A cysteine, the catalytic nucleophile of the imidazole glycerol phosphate synthase amidotransferase subunit, sits just past the end of a short hydrophobic strand. This subunit, from Campylobacterales, is the target of a 70-residue minibinder that covers the strand and its surroundings. All structures and binding outcomes here come from computed models of the complex, not from measurement.

Target sequence: MDHLKANGMDIAVKTFASSGKPLLGICLGMQLLFDSSEEFGSTQGLGLIPGEVVTFDKSKFDHPLKVPHMGWNELFQQPVGADLSVCPLFDGLAKEFYLYFVHSYHAVCNDKYAIGKTHYGYEFVSAVQNGNIYGIQPHPEKSHENGLKIIENFSKL

Starting binder: LSEKGRAILREALELMDRAQRFPGVAPFLLDPDGGKTVDVAVLELPDAEVSDEDRRRLAEAADAFRRALN

Structure prediction before any mutation:
């Protein structure tokens, strides 16, 4: 099997995305939103957000760090539109707040899709939005109150 | 959310945390009803190995999310 169809959910997720209703991919789910990934081998992503997923480039690290990126780190909210308003997904959270990360790969995409960025050796995109389609790289289920707040906010979209 | 709804959602998050011990499992949250319901879709990469018991636990987490938001 060379594509995402293991339980028929790839078709369901794409169909739902086209409805315009909110959808959130978490960790690997965020990575699958893009066109391709080094992590997936020959498997294509869902292609819902233009971009790709690549491994951390250790030669770019600003100090010695290990891969995978594991642990608590800050997500820095990125401005949405010209008014620099808070993304609805992060309503009630600080401009920078801690979430739990466990990953060896990260997204590379146009900054217009970036709603959050994180620094681990260098800056990478840690959360994205394209219309109704959201993605976060950290694990809200491992992030205590900040994670609960993100899920609560998603439920209100 | 009410305090009861938040407690149920916390339990659902804990169930999801335990269920995500399987590499190659990709969860998606869906909001089909304007903030009244949340559904969960799980994609498995081709080489993921997910047992029937694990699928049941993921289904329990999905049901807990739905209850938290109803």
């Amino acid at each position: 099997m060379d594509h995402l169809k293991a339980n028929g959910m790839d078709i369901a997720v794409k169909t739902f995305a086209s409805s315009g209703k909110p959808l959130l991919g978490i960790c690997l789910g965020m990575q699958l939103l893009f066109d391709s990934s080094e992590e997936f081998g020959s498997t294509q992503g869902l292609g819902l957000i233009p971009g790709e997923v690549v491994t951390f480039d250790k030669s770019k690290f600003d100090h010695p760090l290990k891969v995978p990126h594991m642990g608590w780190n800050e997500l820095f909210q990125q401005p949405v539109g010209a008014d620099l308003s808070v993304c609805p997904l992060f309503d009630g959270l600080a401009k920078e707040f801690y979430l739990y990360f466990v990953h060896s790969y990260h997204a590379v995409c146009n900054d217009k899709y970036a709603i959050g960025k994180t620094h681990y050796g260098y800056e990478f995109v840690s959360a994205v939005q394209n219309g109704n389609i959201y993605g976060i790289q950290p694990h809200p289920e491992k992030s205590h109150e900040n994670g609960l707040k993100i899920i609560e906010n998603f439920s209100k979209l | 959310l009410s305090e009861k709804g938040r407690a149920i959602l916390r339990e659902a998050l804990e169930l999801m945390d335990r269920a995500q011990r399987f590499p190659g499992v990709a969860p998606f949250l869906l909001d089909p009803d304007g903030g009244k319901t949340v559904d969960v879709a799980v994609l498995e990469l081709p080489d993921a190995e997910v047992s029937d018991e694990d699928r049941r636990r993921l289904a329990e987490a999905a049901d807990a999310f739905r209850r938290a938001l109803n």

The binder's first strand pairs with the target's, with backbone hydrogen bonds running from binder Pro27, Leu29 and Asp31 to target Ile26, Leu24 and Pro22. Its first helix lies against target Glu141, Glu145, Leu148 and Ile151, and its second strand reaches target Met9 and Asp10. Each mutant carries substitutions in the binder and is compared with its parent, the current lead, which is initially the starting design.

Arg10Lys + Glu44Asp is predicted to destabilize the complex. In the lead, helix residue Arg10 forms a salt bridge with target Glu145, while Glu44, on the second strand, grazes target Ala6 and Asn7. Both charges are preserved, but the mutant cannot be placed reliably, so the cause remains unclear.

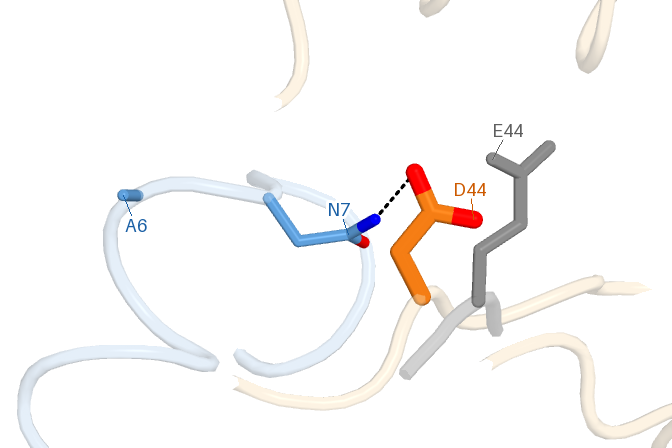
Glu44Asp beside target Ala6 and Asn7, with the old side chain gray, the new one orange and target residues blue. Each close-up shows one of several predicted models, with close polar atoms joined by dashes; the text follows the consensus of the predictions, so the two can differ.

With Arg6Gln + Phe28His, predicted affinity decreases sharply. Helix residue Arg6 pairs with target Glu145 and Glu152 in the lead, and Phe28 projects from the first strand into a pocket lined by target Val13, Leu23, Leu32 and Leu46. The mutant has no dependable binding mode. A polar ring may suit that pocket poorly, although the lost charge could also contribute.

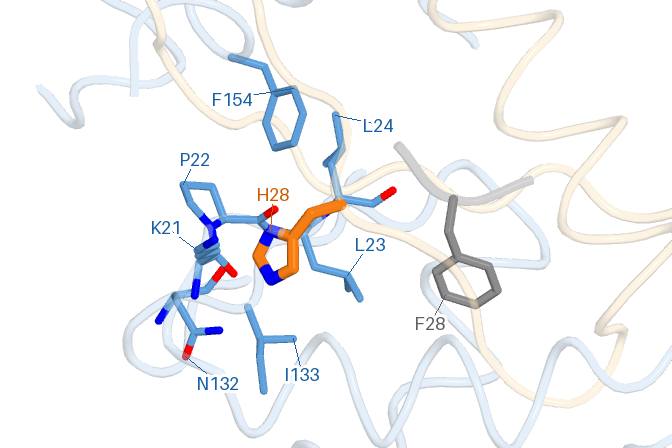
Phe28His, overlaid on the lead's pose, with target Lys21, Pro22, Leu23, Leu24 and Phe154.

The predicted effect of Gly35Leu is negative. This loop glycine only skims target Ser155, Lys156 and Leu157, and the mutant's placement is uncertain. Leucine may crowd the target's C-terminus or resist a backbone turn that glycine makes easily.

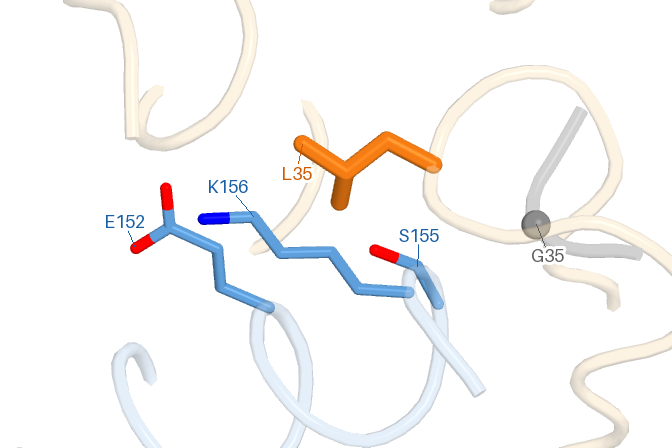
Gly35Leu, overlaid on the lead's pose, near target Glu152, Ser155 and Lys156.

Arg10Phe + Phe28Ser makes the modelled interaction much weaker. One substitution removes the charge facing target Glu145, and the other replaces the pocket's aromatic ring with a small polar group. No convincing complex emerges. Polarity at binder position 28 is again a suspect, though it is not isolated.

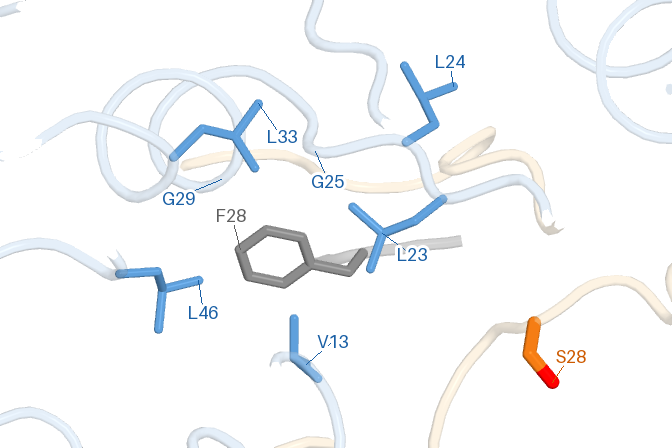
Phe28Ser, overlaid on the lead's pose, among target Val13, Leu23, Gly25 and Leu46.

Phe28Tyr + Leu43Ile is predicted to destabilize the complex greatly. In the lead, Leu43 rests against target Met9 and Asp10; the mutant's contacts cannot be trusted. Tyrosine may bury a hydroxyl without a partner in the nonpolar pocket, while isoleucine's branching could disturb the second strand's fit.

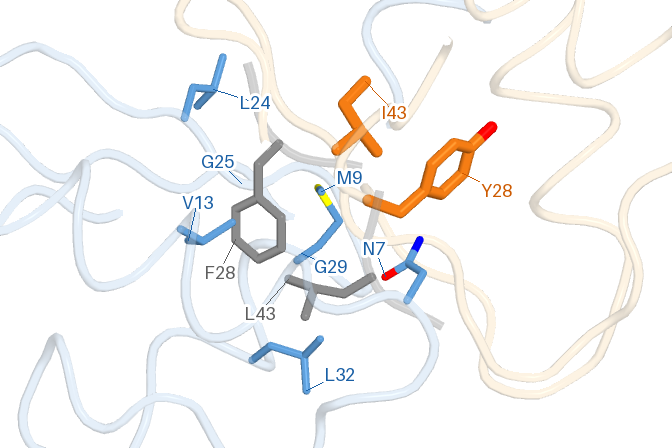
Phe28Tyr + Leu43Ile, overlaid on the lead's pose, with target Met9, Val13, Gly25 and Leu32.

Ala26Ser + Leu29Phe has a strongly negative predicted effect. On the lead's first strand, Ala26 touches target Leu28 and Leu32, and Leu29 fits among target Leu24, Ile26, Ile151 and Phe154. Phenylalanine may be too bulky for that space, but with paired substitutions and no reliable structure this is conjecture.

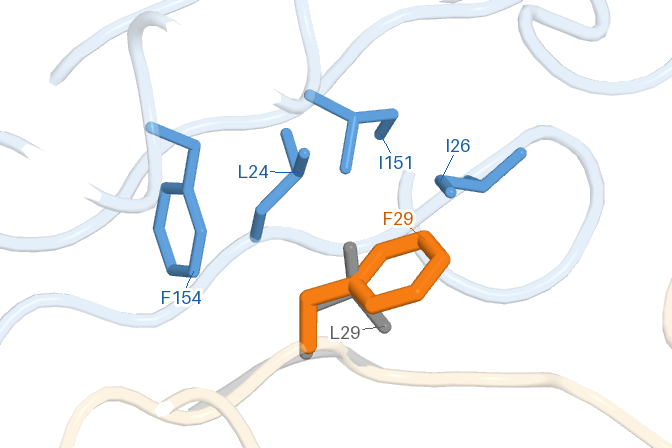
Leu29Phe with target Leu24, Ile26, Ile151 and Phe154.

With Leu1Met + Asp31Lys, predicted affinity increases, and this mutant becomes the current lead. Met1 contacts target Glu152 just as leucine does. In the loop after the first strand, Lys31 keeps the backbone bond to target Pro22, adds packing against target Ser155 and Leu157, and hydrogen bonds to the Ser155 backbone. Lysine's longer reach plausibly helps, although methionine may share the credit.

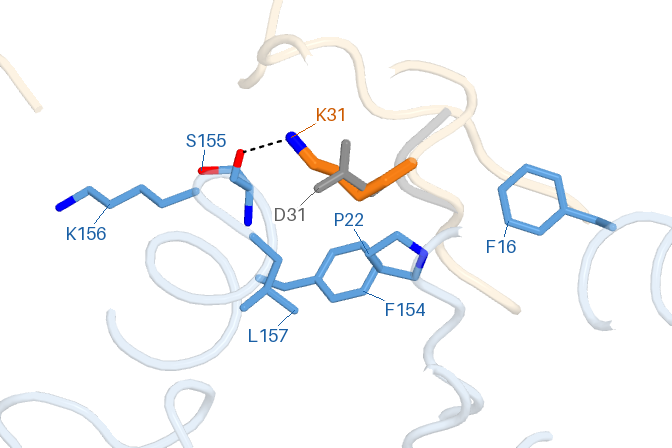
Asp31Lys with target Pro22, Phe154, Ser155 and Leu157.

Glu44Tyr makes the modelled interaction much stronger and is carried forward. The glutamate has no consistent partner, and tyrosine only brushes target His3, Leu4 and Asn7, so direct contacts do not explain the gain. Elsewhere, binder Leu13 gains target Pro140 and Ile151, binder Met16 gains target Ile26, and binder Arg6 loses its bridge to target Glu145. Removing the charge may let the binder settle differently.

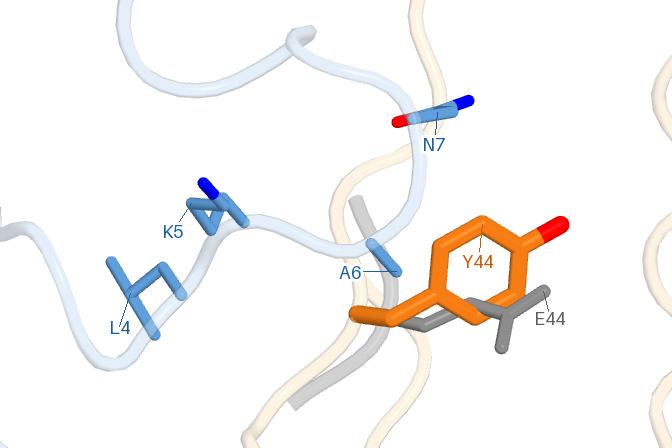
Glu44Tyr near target Leu4, Lys5, Ala6 and Asn7.

Arg10Glu + Pro27Ala leaves predicted affinity about the same and is not kept. Glu10 gives up arginine's contacts with target Glu145 and Leu148, suggesting that they are dispensable in this lead. Ala27 retains the bond to target Ile26, which needs only backbone atoms.

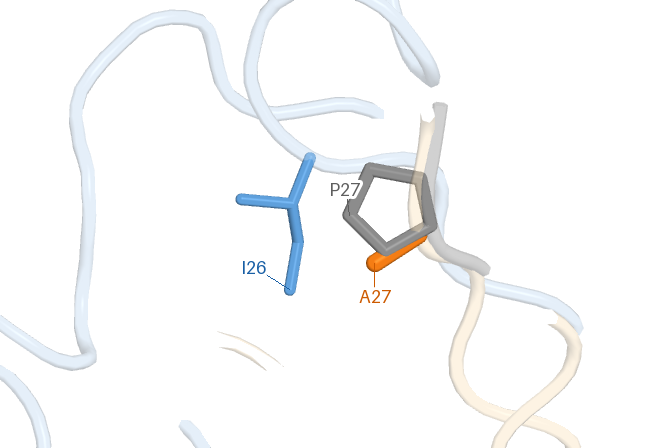
Pro27Ala opposite target Ile26.

For Ala26Val + Leu45Val, the predicted effect is strongly negative. Val26 adds contact with target Leu32, but shortening loop residue Leu45 forfeits its packing against target Leu28, Leu32 and Phe40. The backbone bond from binder Pro27 to target Ile26 also disappears. Lost hydrophobic cover, crowding of the paired strands, or both could be responsible.

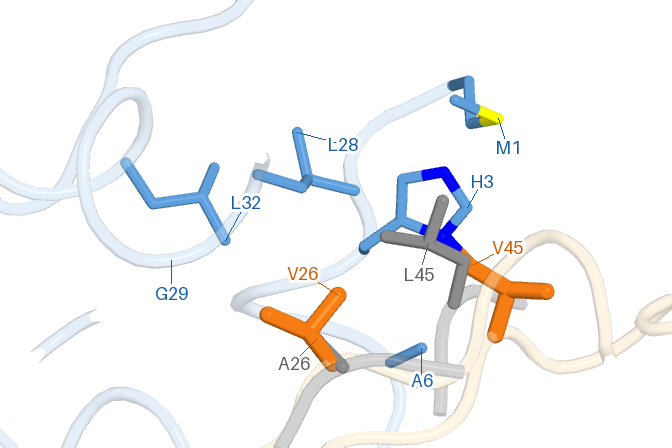
Ala26Val + Leu45Val, with the earlier binder overlaid on the new pose, near target His3, Leu28 and Leu32.

Leu13Ala + Phe28Val is predicted to stabilize the complex, giving a new lead. Ala13 keeps only target Glu141 of the leucine's partners, and Val28 leaves the pocket largely unfilled, just grazing target Leu24 and Gly25. The binder shifts, and its Met1 moves from target Glu152 onto His144, Glu145 and Leu148. Smaller nonpolar side chains may permit a better overall fit despite the lost packing, but neither substitution can be credited alone.

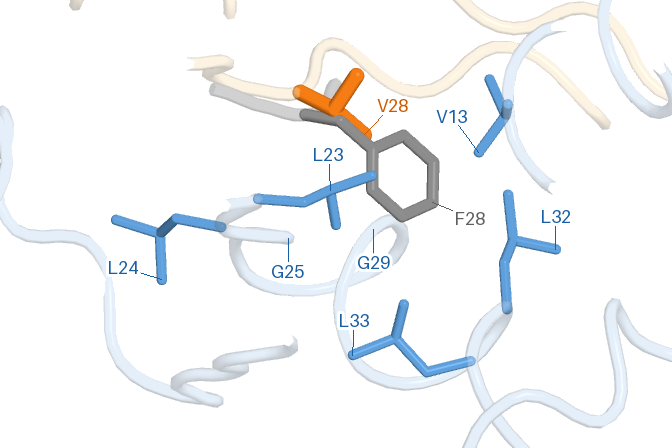
Phe28Val among target Val13, Leu23, Leu24, Gly25 and Leu32.

With Lys31Val + Tyr44Lys, the modelled interaction gets much weaker. The binder is repositioned: Lys44, where tyrosine has only glancing contacts, takes over Lys31's backbone bond to target Pro22 and its packing against Phe154 and Ser155. Val31 ends up at target His3. This exchange suggests that the target's C-terminal patch attracts a lysine, and that relocating one can disrupt the whole arrangement.

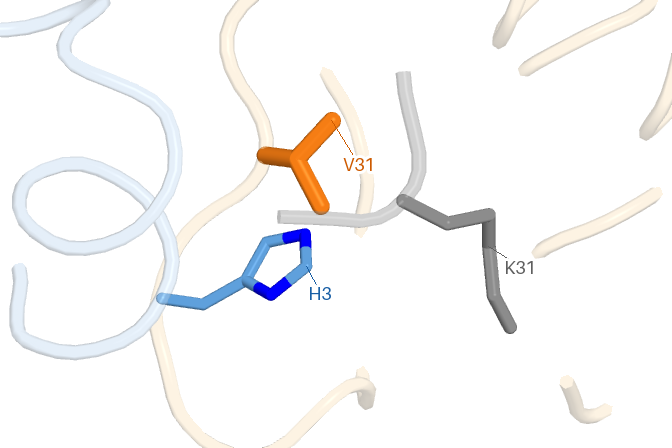
Lys31Val, with the earlier binder overlaid on the new pose, beside target His3.

Met1Gly + Leu29Ala decreases predicted affinity. Both positions keep their backbone hydrogen bonds, but Gly1 loses the packing against target His144, Glu145 and Leu148, and Ala29 loses that against target Leu24 while still touching Phe154. Backbone bonding apparently cannot replace the missing nonpolar surface.

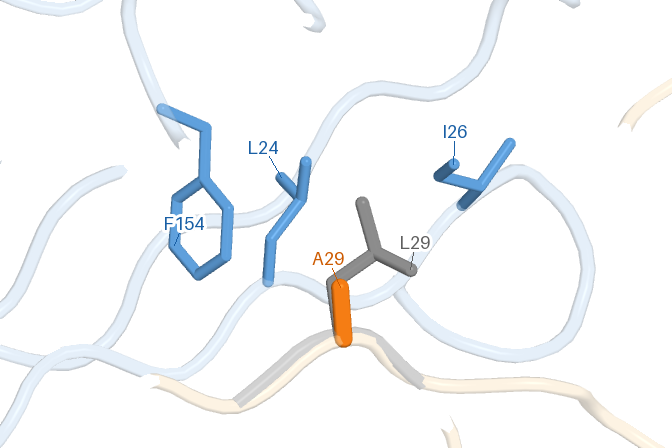
Leu29Ala with target Leu24, Ile26 and Phe154.

The predicted effect of Val28Phe + Pro46Glu is roughly neutral, so the lead stands. The restored ring reaches target Leu23, Gly25 and Gly29, while binder Leu43 loses target Leu32, perhaps offsetting the gain. Loop position 46 has no lasting target contact as either proline or glutamate.

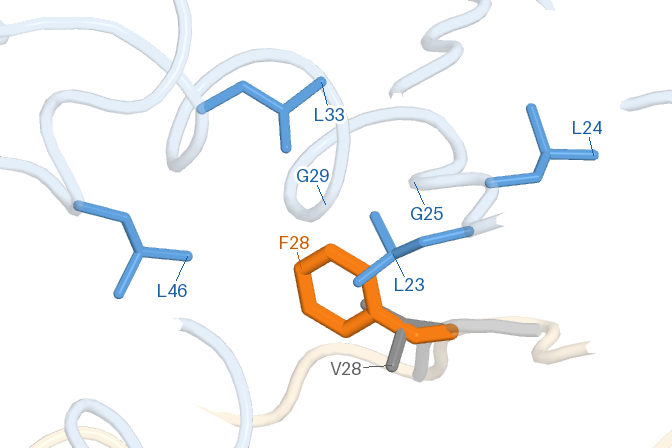
Val28Phe with target Leu23, Gly25, Gly29 and Leu46.

Arg6Lys + Ala26Ser leaves the modelled interaction essentially unchanged and is set aside. Neither arginine nor lysine at binder position 6 engages the target consistently. Ser26 still touches target Leu28 and adds a hydrogen bond to the backbone of target Gly29, which may merely repay the cost of stripping water from the hydroxyl.

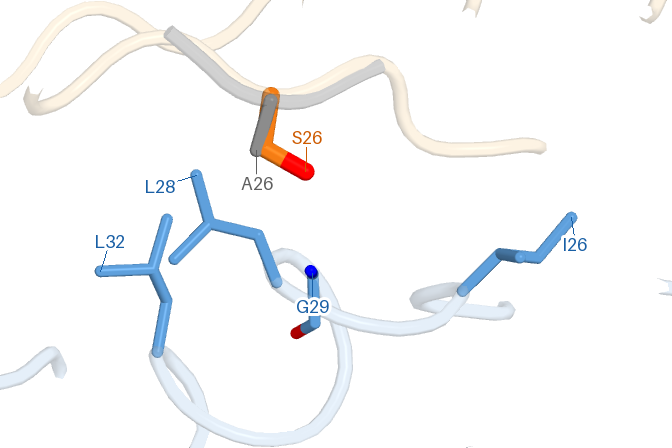
Ala26Ser with target Ile26, Leu28, Gly29 and Leu32.

With Val28Phe + Tyr44Leu, predicted affinity holds about level, and the lead is retained. Phe28 again meets target Leu23, Gly25 and Gly29, while Leu44 lacks even tyrosine's faint contact with target Ala6 and Met9. Being uncharged may matter more at binder position 44 than being aromatic.

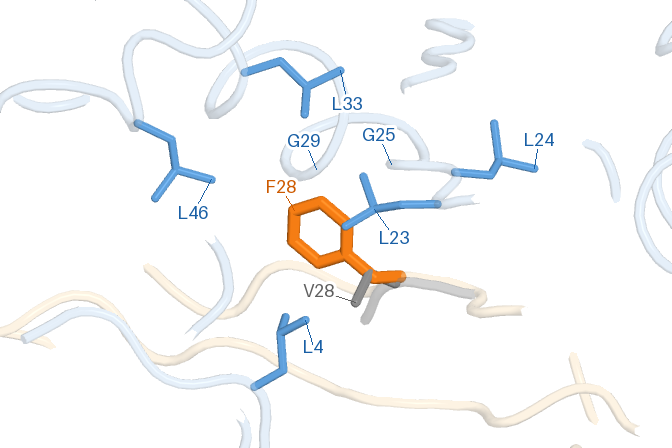
Val28Phe with target Leu4, Leu23, Gly25 and Gly29.

Val38Asn + Leu43Tyr is predicted to make little difference and is not adopted. Loop residue Asn38 lies against target Ser155 as valine does. Tyr43 keeps target Met9, Asp10 and Leu32, reaches Leu46 and hydrogen bonds to Asp10. This mixed surface seems to accommodate both ring and hydroxyl, yet the added contacts bring no evident benefit.

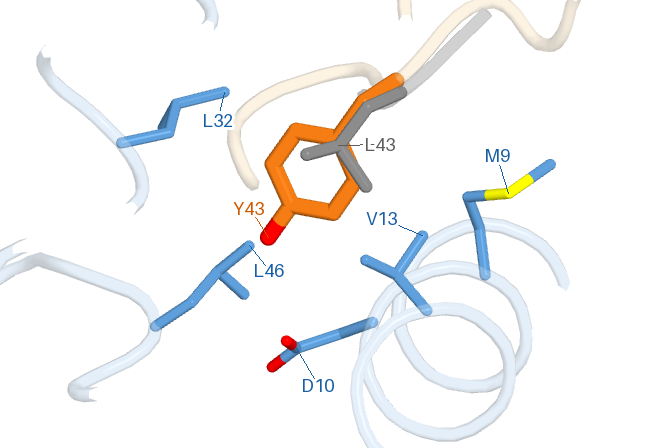
Leu43Tyr with target Met9, Asp10, Val13, Leu32 and Leu46.

Val28Phe alone has no appreciable predicted effect. Unlike valine, the ring packs against target Leu23, Gly25, Gly29 and Leu32, but binder Leu43 loses its hold on that same Leu32. In this background, the two nonpolar side chains appear interchangeable.

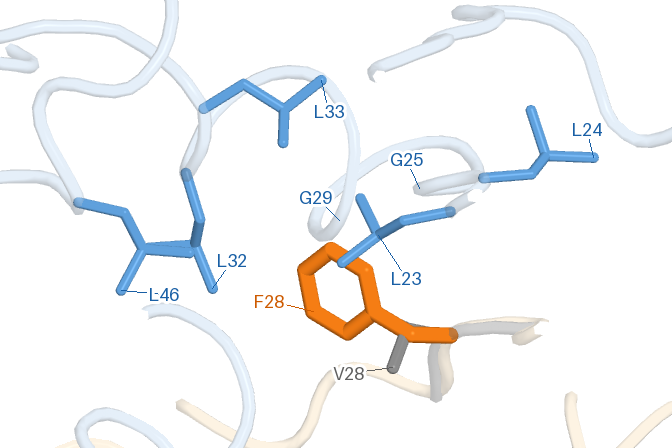
Val28Phe with target Leu23, Gly25, Gly29 and Leu32.

The best design overall carries Leu1Met + Leu13Ala + Phe28Val + Asp31Lys + Glu44Tyr. Its interface is modelled with confidence, and its predicted interaction is much stronger than that of the starting binder.

Final sequence: MSEKGRAILREAAELMDRAQRFPGVAPVLLKPDGGKTVDVAVLYLPDAEVSDEDRRRLAEAADAFRRALN

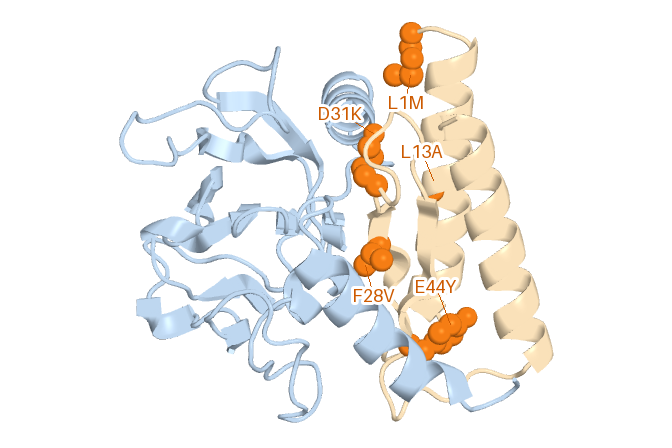
The final complex, with the target pale blue, the binder pale orange and the side chains that differ from the start as orange spheres.

The predictions favor a binder that pairs its backbone with target Leu24 and Pro22 through positions 29 and 31, and surrounds that pairing with nonpolar packing. Binder Leu29 covers target Leu24 and Phe154, Leu30 meets target Phe16 and Leu23, and Leu45 reaches target Leu32 and Phe40, with leucine or tyrosine at position 43 against target Met9. Long side chains suit the edges: lysine at binder position 31 for target Ser155, and methionine at position 1 for target His144 and Leu148. The favored binder also has a small residue at 26, valine or phenylalanine at 28 alongside alanine at 13, and an uncharged residue at 44, where tyrosine gives the only gain traced to a single substitution.

The predictions disfavor leucine in place of binder Gly35. Less certainly, because the substitutions come in pairs, they disfavor polar groups at 28, resizing Leu29, shortening Met1 or Leu45, and moving the lysine from 31 to 44. Salt bridges to target Glu145 appear dispensable, and extra contacts alone do not ensure higher predicted affinity.